Target, an EthD domain-containing protein from Pseudomonadota: MRKRVIVAALMAWPLAAGAQTAAPEPRAEPVVVESYYRIRWGGMGEFMELYRRNHAPVLEAMQARGFITGIEIEQPFTHMAGDQRWDLRVTITYRDADAALGPEYGAAAEAEMDRLYTDVAGHTAEEARRFSLVEEHWDVVVEAAD

Starting design, a 71-residue minibinder: SSSELKRRILRLLAAATQIDDPEEADRVFSSPDWPALKRLLDGIPKPALIGNDMFRFAREKLEAYPEYAER

Computed backbone of the complex, before any changes:
């Protein structure tokens, strides 16, 4: 990418190539997070119902707003046991690090929850139930290998 | 501009969700980026945590340790 000499007022005093950043302006890169859930024995059906009712619509709304650009929901086809067991993996692609960590995400998510769930106490109670079904949850930020 | 700080915070946040014992927790609390992560987590209103499982579970794991309040 060529250096950008965007500031016309500075054209009378051209910036030395070494004085301006030699690298192009960093472009926002997508952030991909794999969210893993190990669910209590026998709790998967209830967890999925609560997830679909009380959480997935919030993620879809955040996607519609452009904070999220991809949502994939997967479960193991083959059985997993022991410490490595996970029962659900949700892969979320955020637009960039600002979308993932910025205060705008929290504000937008709160607004979307207010729009989607007018019974705030009921939504809170059902999400608390969903959280109680989780034996373990962990997140891995991933990137392309080579 | 680069979101270098945000990438470091994201790495630490993901590590916090993976805490399994006190030694792992201490690595998070001892990170140079812990003050920035703590500020981020402390700034999230509790209703907004319900909308973000990564932040919700990371905070839950960290709050299990007294260092969260002390550091």
């Amino acid at each position: 990418m060529r250096k950008r000499v965007i500031v016309a007022a500075l054209m009378a005093w051209p910036l030395a190539a070494g004085a301006q950043t030699a690298a192009p302006e960093p472009r926002a890169e997508p952030v991909v997070v794999e969210s893993y859930y190990r669910i209590r024995w026998g709790g998967m059906g209830e967890f999925m119902e609560l997830y679909r009712r009380n959480h997935a619509p919030v993620l879809e709304a955040m996607q519609a707003r452009g904070f999220i650009t991809g949502i994939e929901i997967e479960q193991p086809f083959t059985h997993m046991a022991g410490d490595q067991r996970w029962d659900l993996r949700v892969t979320i692609t955020y637009r960039d690090a600002d979308a993932a960590l910025g205060p705008e995400y929290g504000a937008a998510a709160e607004a979307e929850m207010d729009r989607l769930y007018t019974d705030v106490a009921g939504h809170t109670a059902e999400e608390a139930r969903r959280f109680s079904l989780v034996e373990e949850h962990w997140d891995v930020v991933v990137e392309a290998a080579d | 501009s680069s979101s270098e700080l945000k990438r470091r915070i994201l790495r630490l946040l993901a590590a916090a969700t993976q805490i399994d014992d006190p030694e792992e927790a201490d690595r998070v609390f001892s990170s140079p980026d812990w003050p920035a992560l703590k500020r981020l987590l402390d700034g999230i209103p509790k209703p907004a945590l319900i909308g973000n499982d990564m932040f919700r579970f990371a905070r839950e794991k960290l709050e299990a340790y007294p260092e969260y309040a002390e550091r």

The site combined the target's strand around E136–V141 with neighboring helical surfaces. The binder's first helix lay against target A97–L101 and W138–D139, its fourth helix met G106, E110 and E127, and its fifth reached Y37, H55, R130, F131 and the strand. All structures and changes in binding described here came from computational prediction, not laboratory measurement.

## Variant 1: D20R/A48L

D20R/A48L was predicted to stabilize the complex and became the parent sequence. Binder D20 had sat near the like-charged target E136, whereas arginine made no lasting contact. In the fourth helix, A48 had rested against target G106, and leucine only grazed M113. Relief of charge repulsion was a plausible benefit, but neither mutation was tested alone.

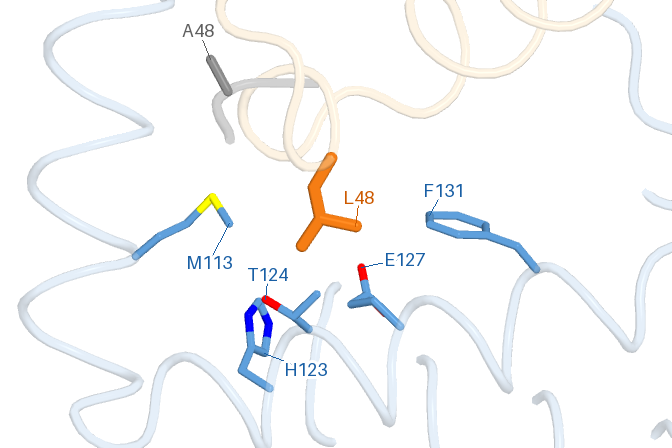
A48L near target M113, H123, T124, E127 and F131, with the old binder laid onto the new pose (old side chain gray, new orange, target residues blue). Here and below, any dashes link polar atoms that lie close in one sampled model; the description keeps to bonds found in a majority of the models.

## Variant 2: I44A/K61A

This pair was predicted to destabilize the complex. Binder loop position 44 had no steady target contact before or after. K61 lost its salt bridge to target E136 and its hydrogen bond to the H137 backbone, the likelier cause, although binder R20 now paired with E136.

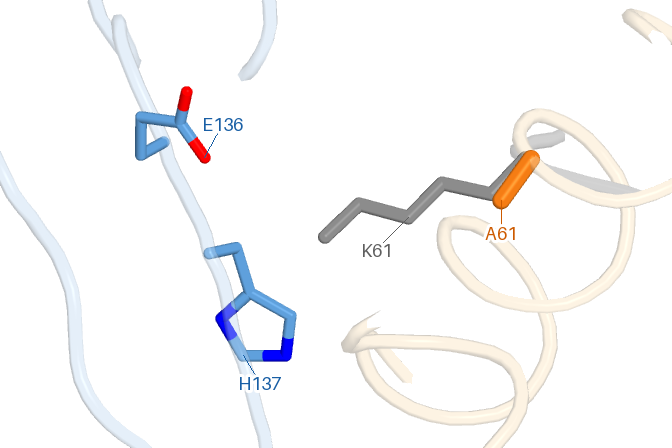
K61A beside target E136 and H137.

## Variant 3: T17I/D53E

A large destabilization was predicted for T17I/D53E, and no reliable pose emerged. Binder T17 had touched target W138 and hydrogen-bonded to the D139 backbone, while D53 had bonded to Y37 and formed a salt bridge with R130. Isoleucine lacks threonine's hydroxyl and glutamate reaches farther than aspartate, so either could have upset a close polar fit.

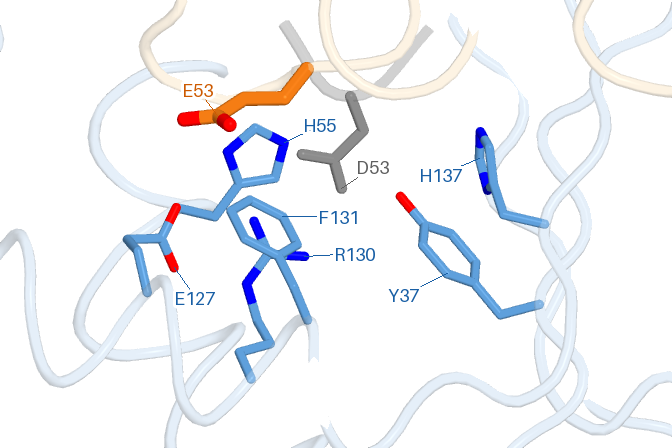
D53E laid onto the earlier design's pose, among target Y37, H55, E127, R130, F131 and H137.

## Variant 4: K6Y/R56F

K6Y/R56F was predicted to stabilize the complex and was carried forward. In the binder's first helix, tyrosine gave up lysine's salt bridge to target D98 but covered A97, D98 and L101 and extended to G102. Phenylalanine at binder position 56 met target F131, as arginine had. Aromatic rings may have suited both patches better than flexible, charged chains, though their contributions were not separated.

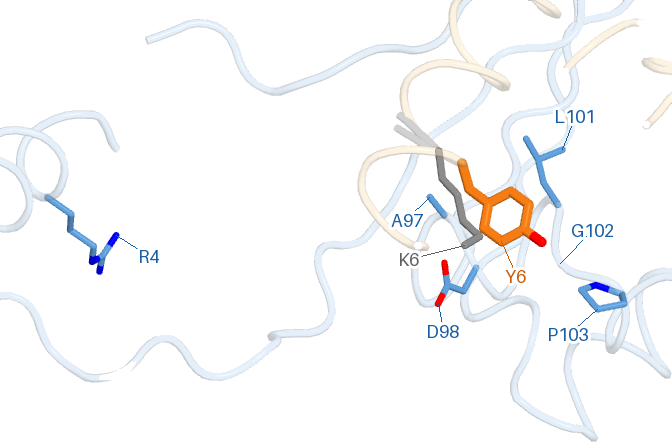
K6Y with target R4, A97, D98, L101, G102 and P103.

## Variant 5: P47R

On its own, P47R was predicted to stabilize the complex, and it joined the parent sequence. The proline had no steady target contact in the parent. Arginine lay along target M113 and V120, formed a salt bridge with D114, and hydrogen-bonded to H123 and the M113 backbone. Its long stem and charged tip appeared well matched to a nonpolar patch with a polar rim.

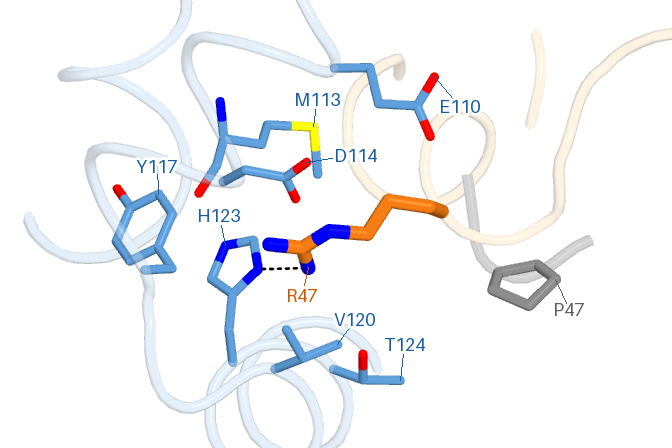
P47R among target E110, M113, D114, Y117, V120, H123 and T124.

## Variant 6: L48F/D53N

The prediction for L48F/D53N was a strongly destabilized complex. Binder L48, by now against target G106, A109 and E110, gave way to a ring touching Y105, A109 and M113. Asparagine at binder position 53 hydrogen-bonded to target Y37 and R130 but could not keep the salt bridge. The lost charge was a suspect, though this pair alone could not establish it.

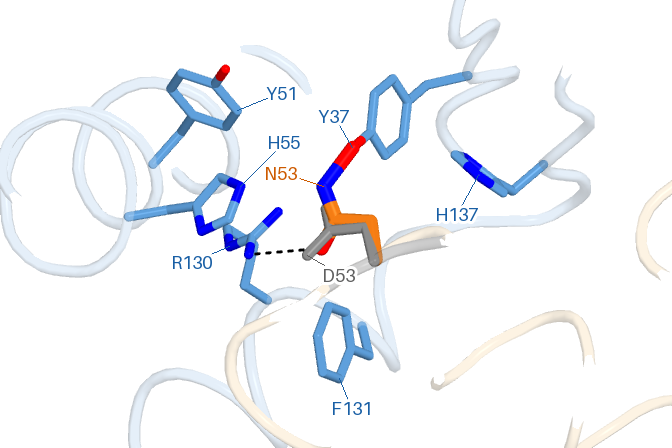
D53N with target Y37, Y51, H55, R130, F131 and H137.

## Variant 7: Y6R/I50R

Y6R/I50R was predicted to destabilize the complex. Arginine at binder position 6 restored the salt bridge to target D98 but lost G102. I50 had nestled among target M113, T124, E127 and F131; its replacement held no steady contact, and binder R47 lost its bond to H123. Removing that hydrophobic packing probably contributed.

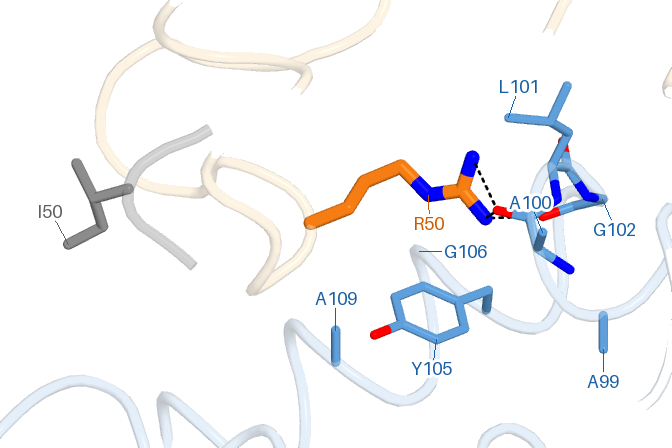
I50R with the old binder laid onto the new pose, showing target A99–G102, Y105, G106 and A109.

## Variant 8: F56Y

F56Y left the predicted stability essentially unchanged, so the parent sequence was kept. Either ring lay against target F131, and the added hydroxyl found no partner. Binder Q18 and D53 lost packing against target W138 and F131, respectively, at no evident cost.

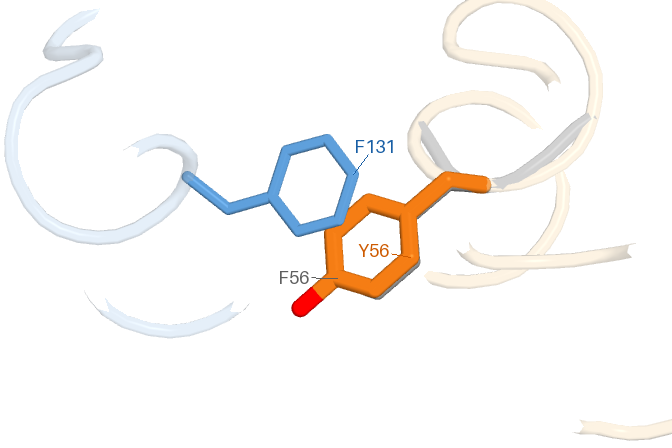
F56Y against target F131.

## Variant 9: Q18W/K61R

Together these mutations were predicted to destabilize the complex. Tryptophan at binder position 18 still touched target W138 but lost the hydrogen bond to the D139 backbone, and binder T17 stopped packing against D139. R61 kept the salt bridge to target E136 without lysine's bond to the H137 backbone. The bulkier side chains may have fitted the strand less closely.

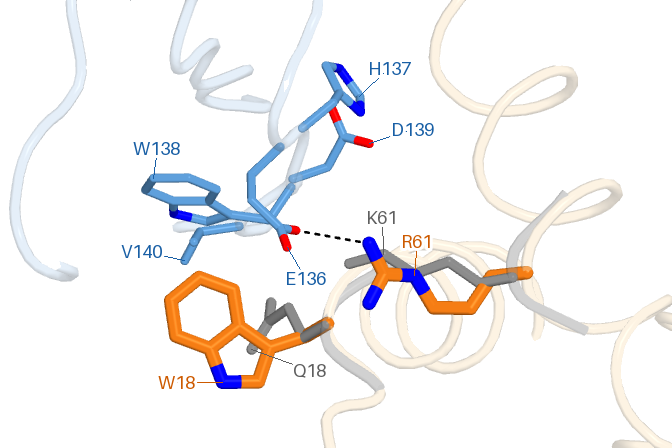
Q18W and K61R along target E136–V140.

## Variant 10: L48F/G51I

Predicted stability held about level with L48F/G51I, which was not adopted. Binder F48 reached target Y105, G106 and A109, and I51 settled against M113, which glycine had only brushed. Meanwhile binder R47 lost its bond to target H123, and D53 its packing with H55, so gains and losses may have cancelled. Phenylalanine at 48 was tolerated here, pointing suspicion in variant 6 toward D53N.

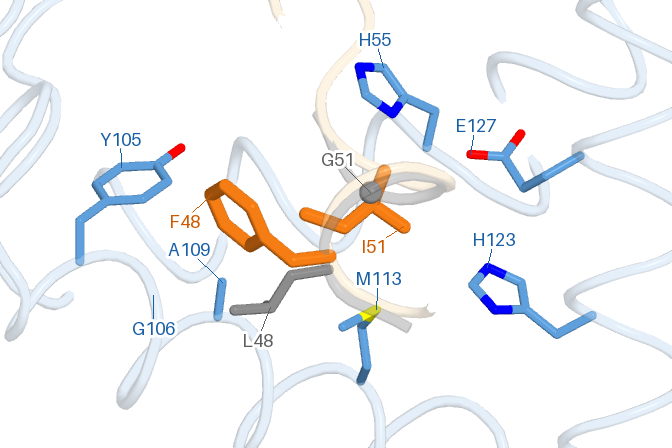
L48F and G51I with target H55, Y105, G106, A109, M113, H123 and E127.

## Variant 11: Q18N/M54Y

Q18N/M54Y was predicted to destabilize the complex. Binder N18 preserved glutamine's contacts with target W138 and the D139 backbone. Tyrosine at 54, however, left methionine's place against target D139 to touch L101 and bond to the A100 backbone, while binder T17 also lost packing with D139. Poorer coverage of the strand was a possible explanation.

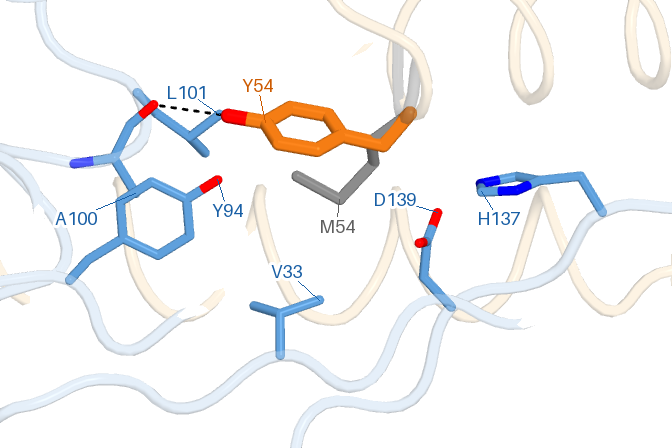
M54Y with target V33, Y94, A100, L101, H137 and D139.

## Variant 12: M54I

With M54I, the complex was predicted to be about as stable as before, and methionine stayed. Isoleucine made the same contact with target D139, suggesting that another medium-sized aliphatic side chain could fill this spot in the binder's fifth helix.

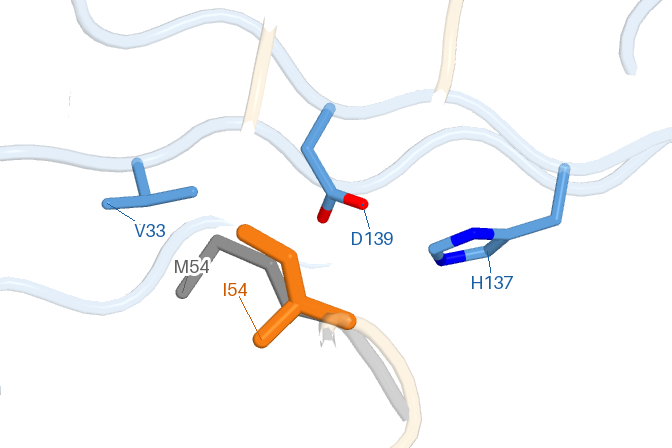
M54I near target V33, H137 and D139.

## Variant 13: A14K

The single mutation A14K was predicted to destabilize the complex severely. Binder A14 had sat against target D139. Lysine formed no salt bridge there and instead lay against V140 and V141, while binder T17 and Q18 both lost packing with W138. A long side chain apparently disturbed the close approach of helix to strand.

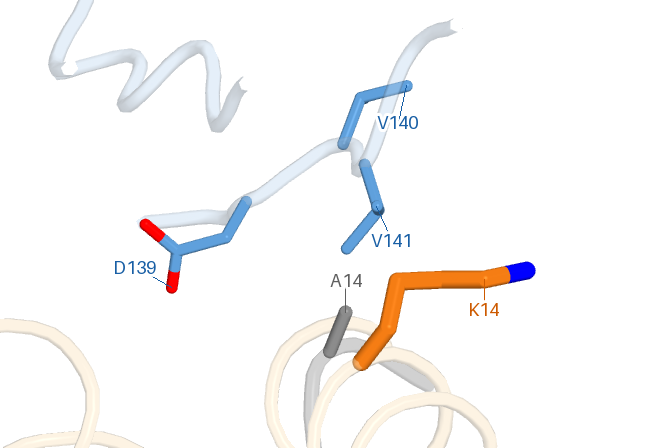
A14K beside target D139, V140 and V141.

## Variant 14: R7Y/F56L

A sharp loss of stability was predicted for R7Y/F56L. Binder R7 had formed a salt bridge with target E29 and touched A97; tyrosine bonded to the E29 backbone and met V31 and A97. L56 still touched target F131, but binder D53 no longer did, and A14 lost target D139. The missing charge, the missing ring or both could have been responsible.

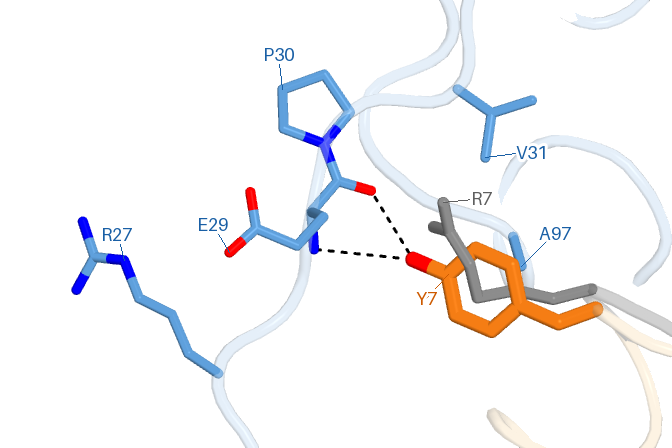
R7Y with target R27, E29, P30, V31 and A97.

## Variant 15: F57E

F57E was predicted to destabilize the complex. The binder's phenylalanine had lain against target F131, V134 and H137. Glutamate retained only H137 and brought a negative charge near E136, while binder I50 lost target T124 and F131. Lost hydrophobic contact and charge repulsion probably both mattered.

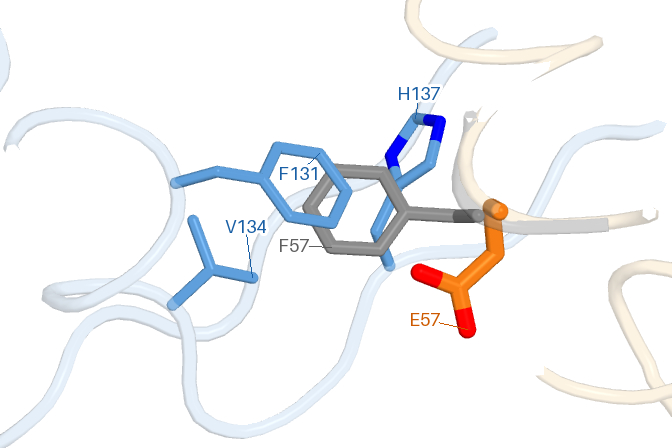
F57E near target F131, V134 and H137.

## Variant 16: R7W/R47Q

Replacing both arginines was predicted to destabilize the complex. Binder W7 spread over target R27, E29, V31 and A97 but lacked the salt bridge. Q47 merely grazed target M113, giving up the bonds to D114, H123 and the M113 backbone. The broader contact at position 7 seemingly could not offset these losses.

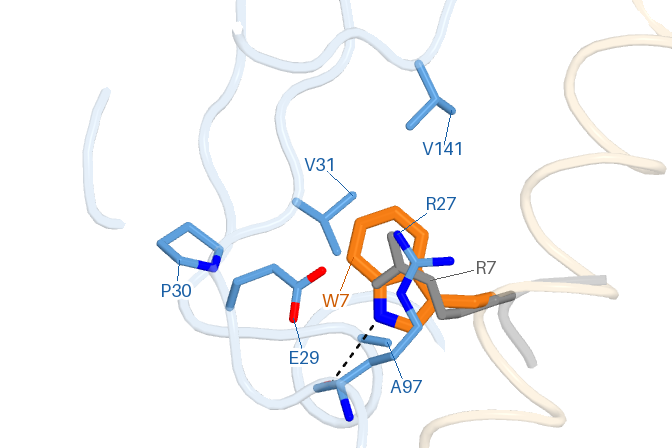
R7W with target R27, E29, P30, V31, A97 and V141.

## Variant 17: Q18M

Q18M made no appreciable difference to predicted stability and was not carried forward. The binder's methionine stayed against target W138 without the hydrogen bond to the D139 backbone. That bond therefore looked dispensable, and its loss alone was unlikely to explain variant 9.

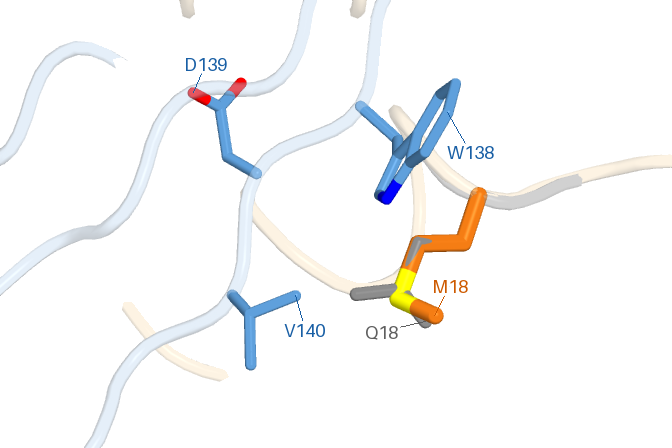
Q18M beside target W138, D139 and V140.

## Variant 18: S1D/R47L

S1D/R47L was predicted to destabilize the complex. The binder's first residue stayed clear of the target in either form. L47 made only marginal contact with target M113 and none of arginine's polar bonds, which probably outweighed a new salt bridge between binder R11 and target E143.

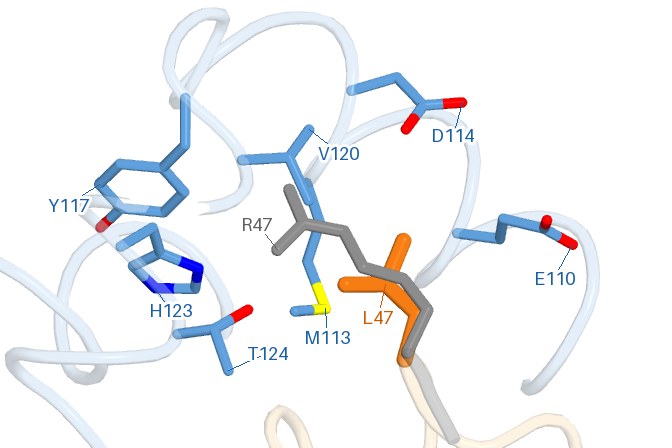
R47L among target E110, M113, D114, Y117, V120, H123 and T124.

## Variant 19: D53N

D53N alone was predicted to destabilize the complex greatly. The binder's asparagine hydrogen-bonded to target Y37, H55 and R130 and removed the like-charge pairing with E127, but it lost the R130 salt bridge and packing against Y37 and H55. With the two side chains so similar in size, the charge appeared decisive, and this mutation could account for variant 6.

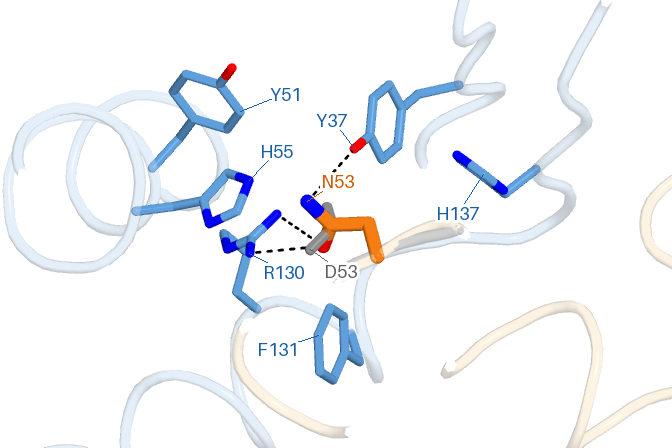
D53N among target Y37, Y51, H55, R130, F131 and H137.

## The final design

The best design was variant 5, carrying K6Y/D20R/P47R/A48L/R56F. It was predicted to form a far more stable complex than the starting design, with a confidently modelled interface.

Final sequence: SSSELYRRILRLLAAATQIRDPEEADRVFSSPDWPALKRLLDGIPKRLLIGNDMFFFAREKLEAYPEYAER

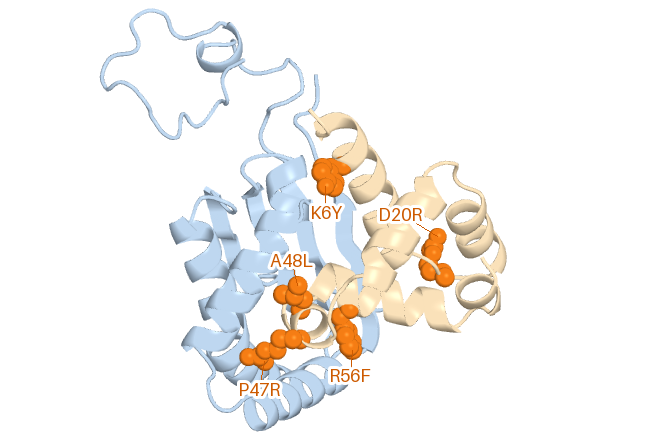
The whole final complex, with the target pale blue, the binder pale orange and side chains that differ from the start as orange spheres.

## What the predictions favor

Single mutations gave the clearest guidance. The predictions favored aspartate at binder position 53 facing target R130 and Y37, arginine at 47 reaching target D114 and H123, phenylalanine at 57 against target F131 and V134, and a small residue at 14 beside target D139.

Paired mutations gave less certain support for binder Y6 over target A97–G102, R7 near target E29, I50 between target M113 and F131, and T17 and K61 along the target strand. They also favored an aromatic ring at binder position 56, where phenylalanine and tyrosine were comparable. Binder I9, L10 and F55 contacted target L101 but were never varied. There was latitude for methionine at binder position 18, isoleucine at 54 and, alongside G51I, phenylalanine at 48.

The predictions argued against neutralizing binder D53, placing a long side chain at 14, shortening R47, or putting charges at the hydrophobic position 57 and probably 50. Acidic residues near target E136 also looked best avoided.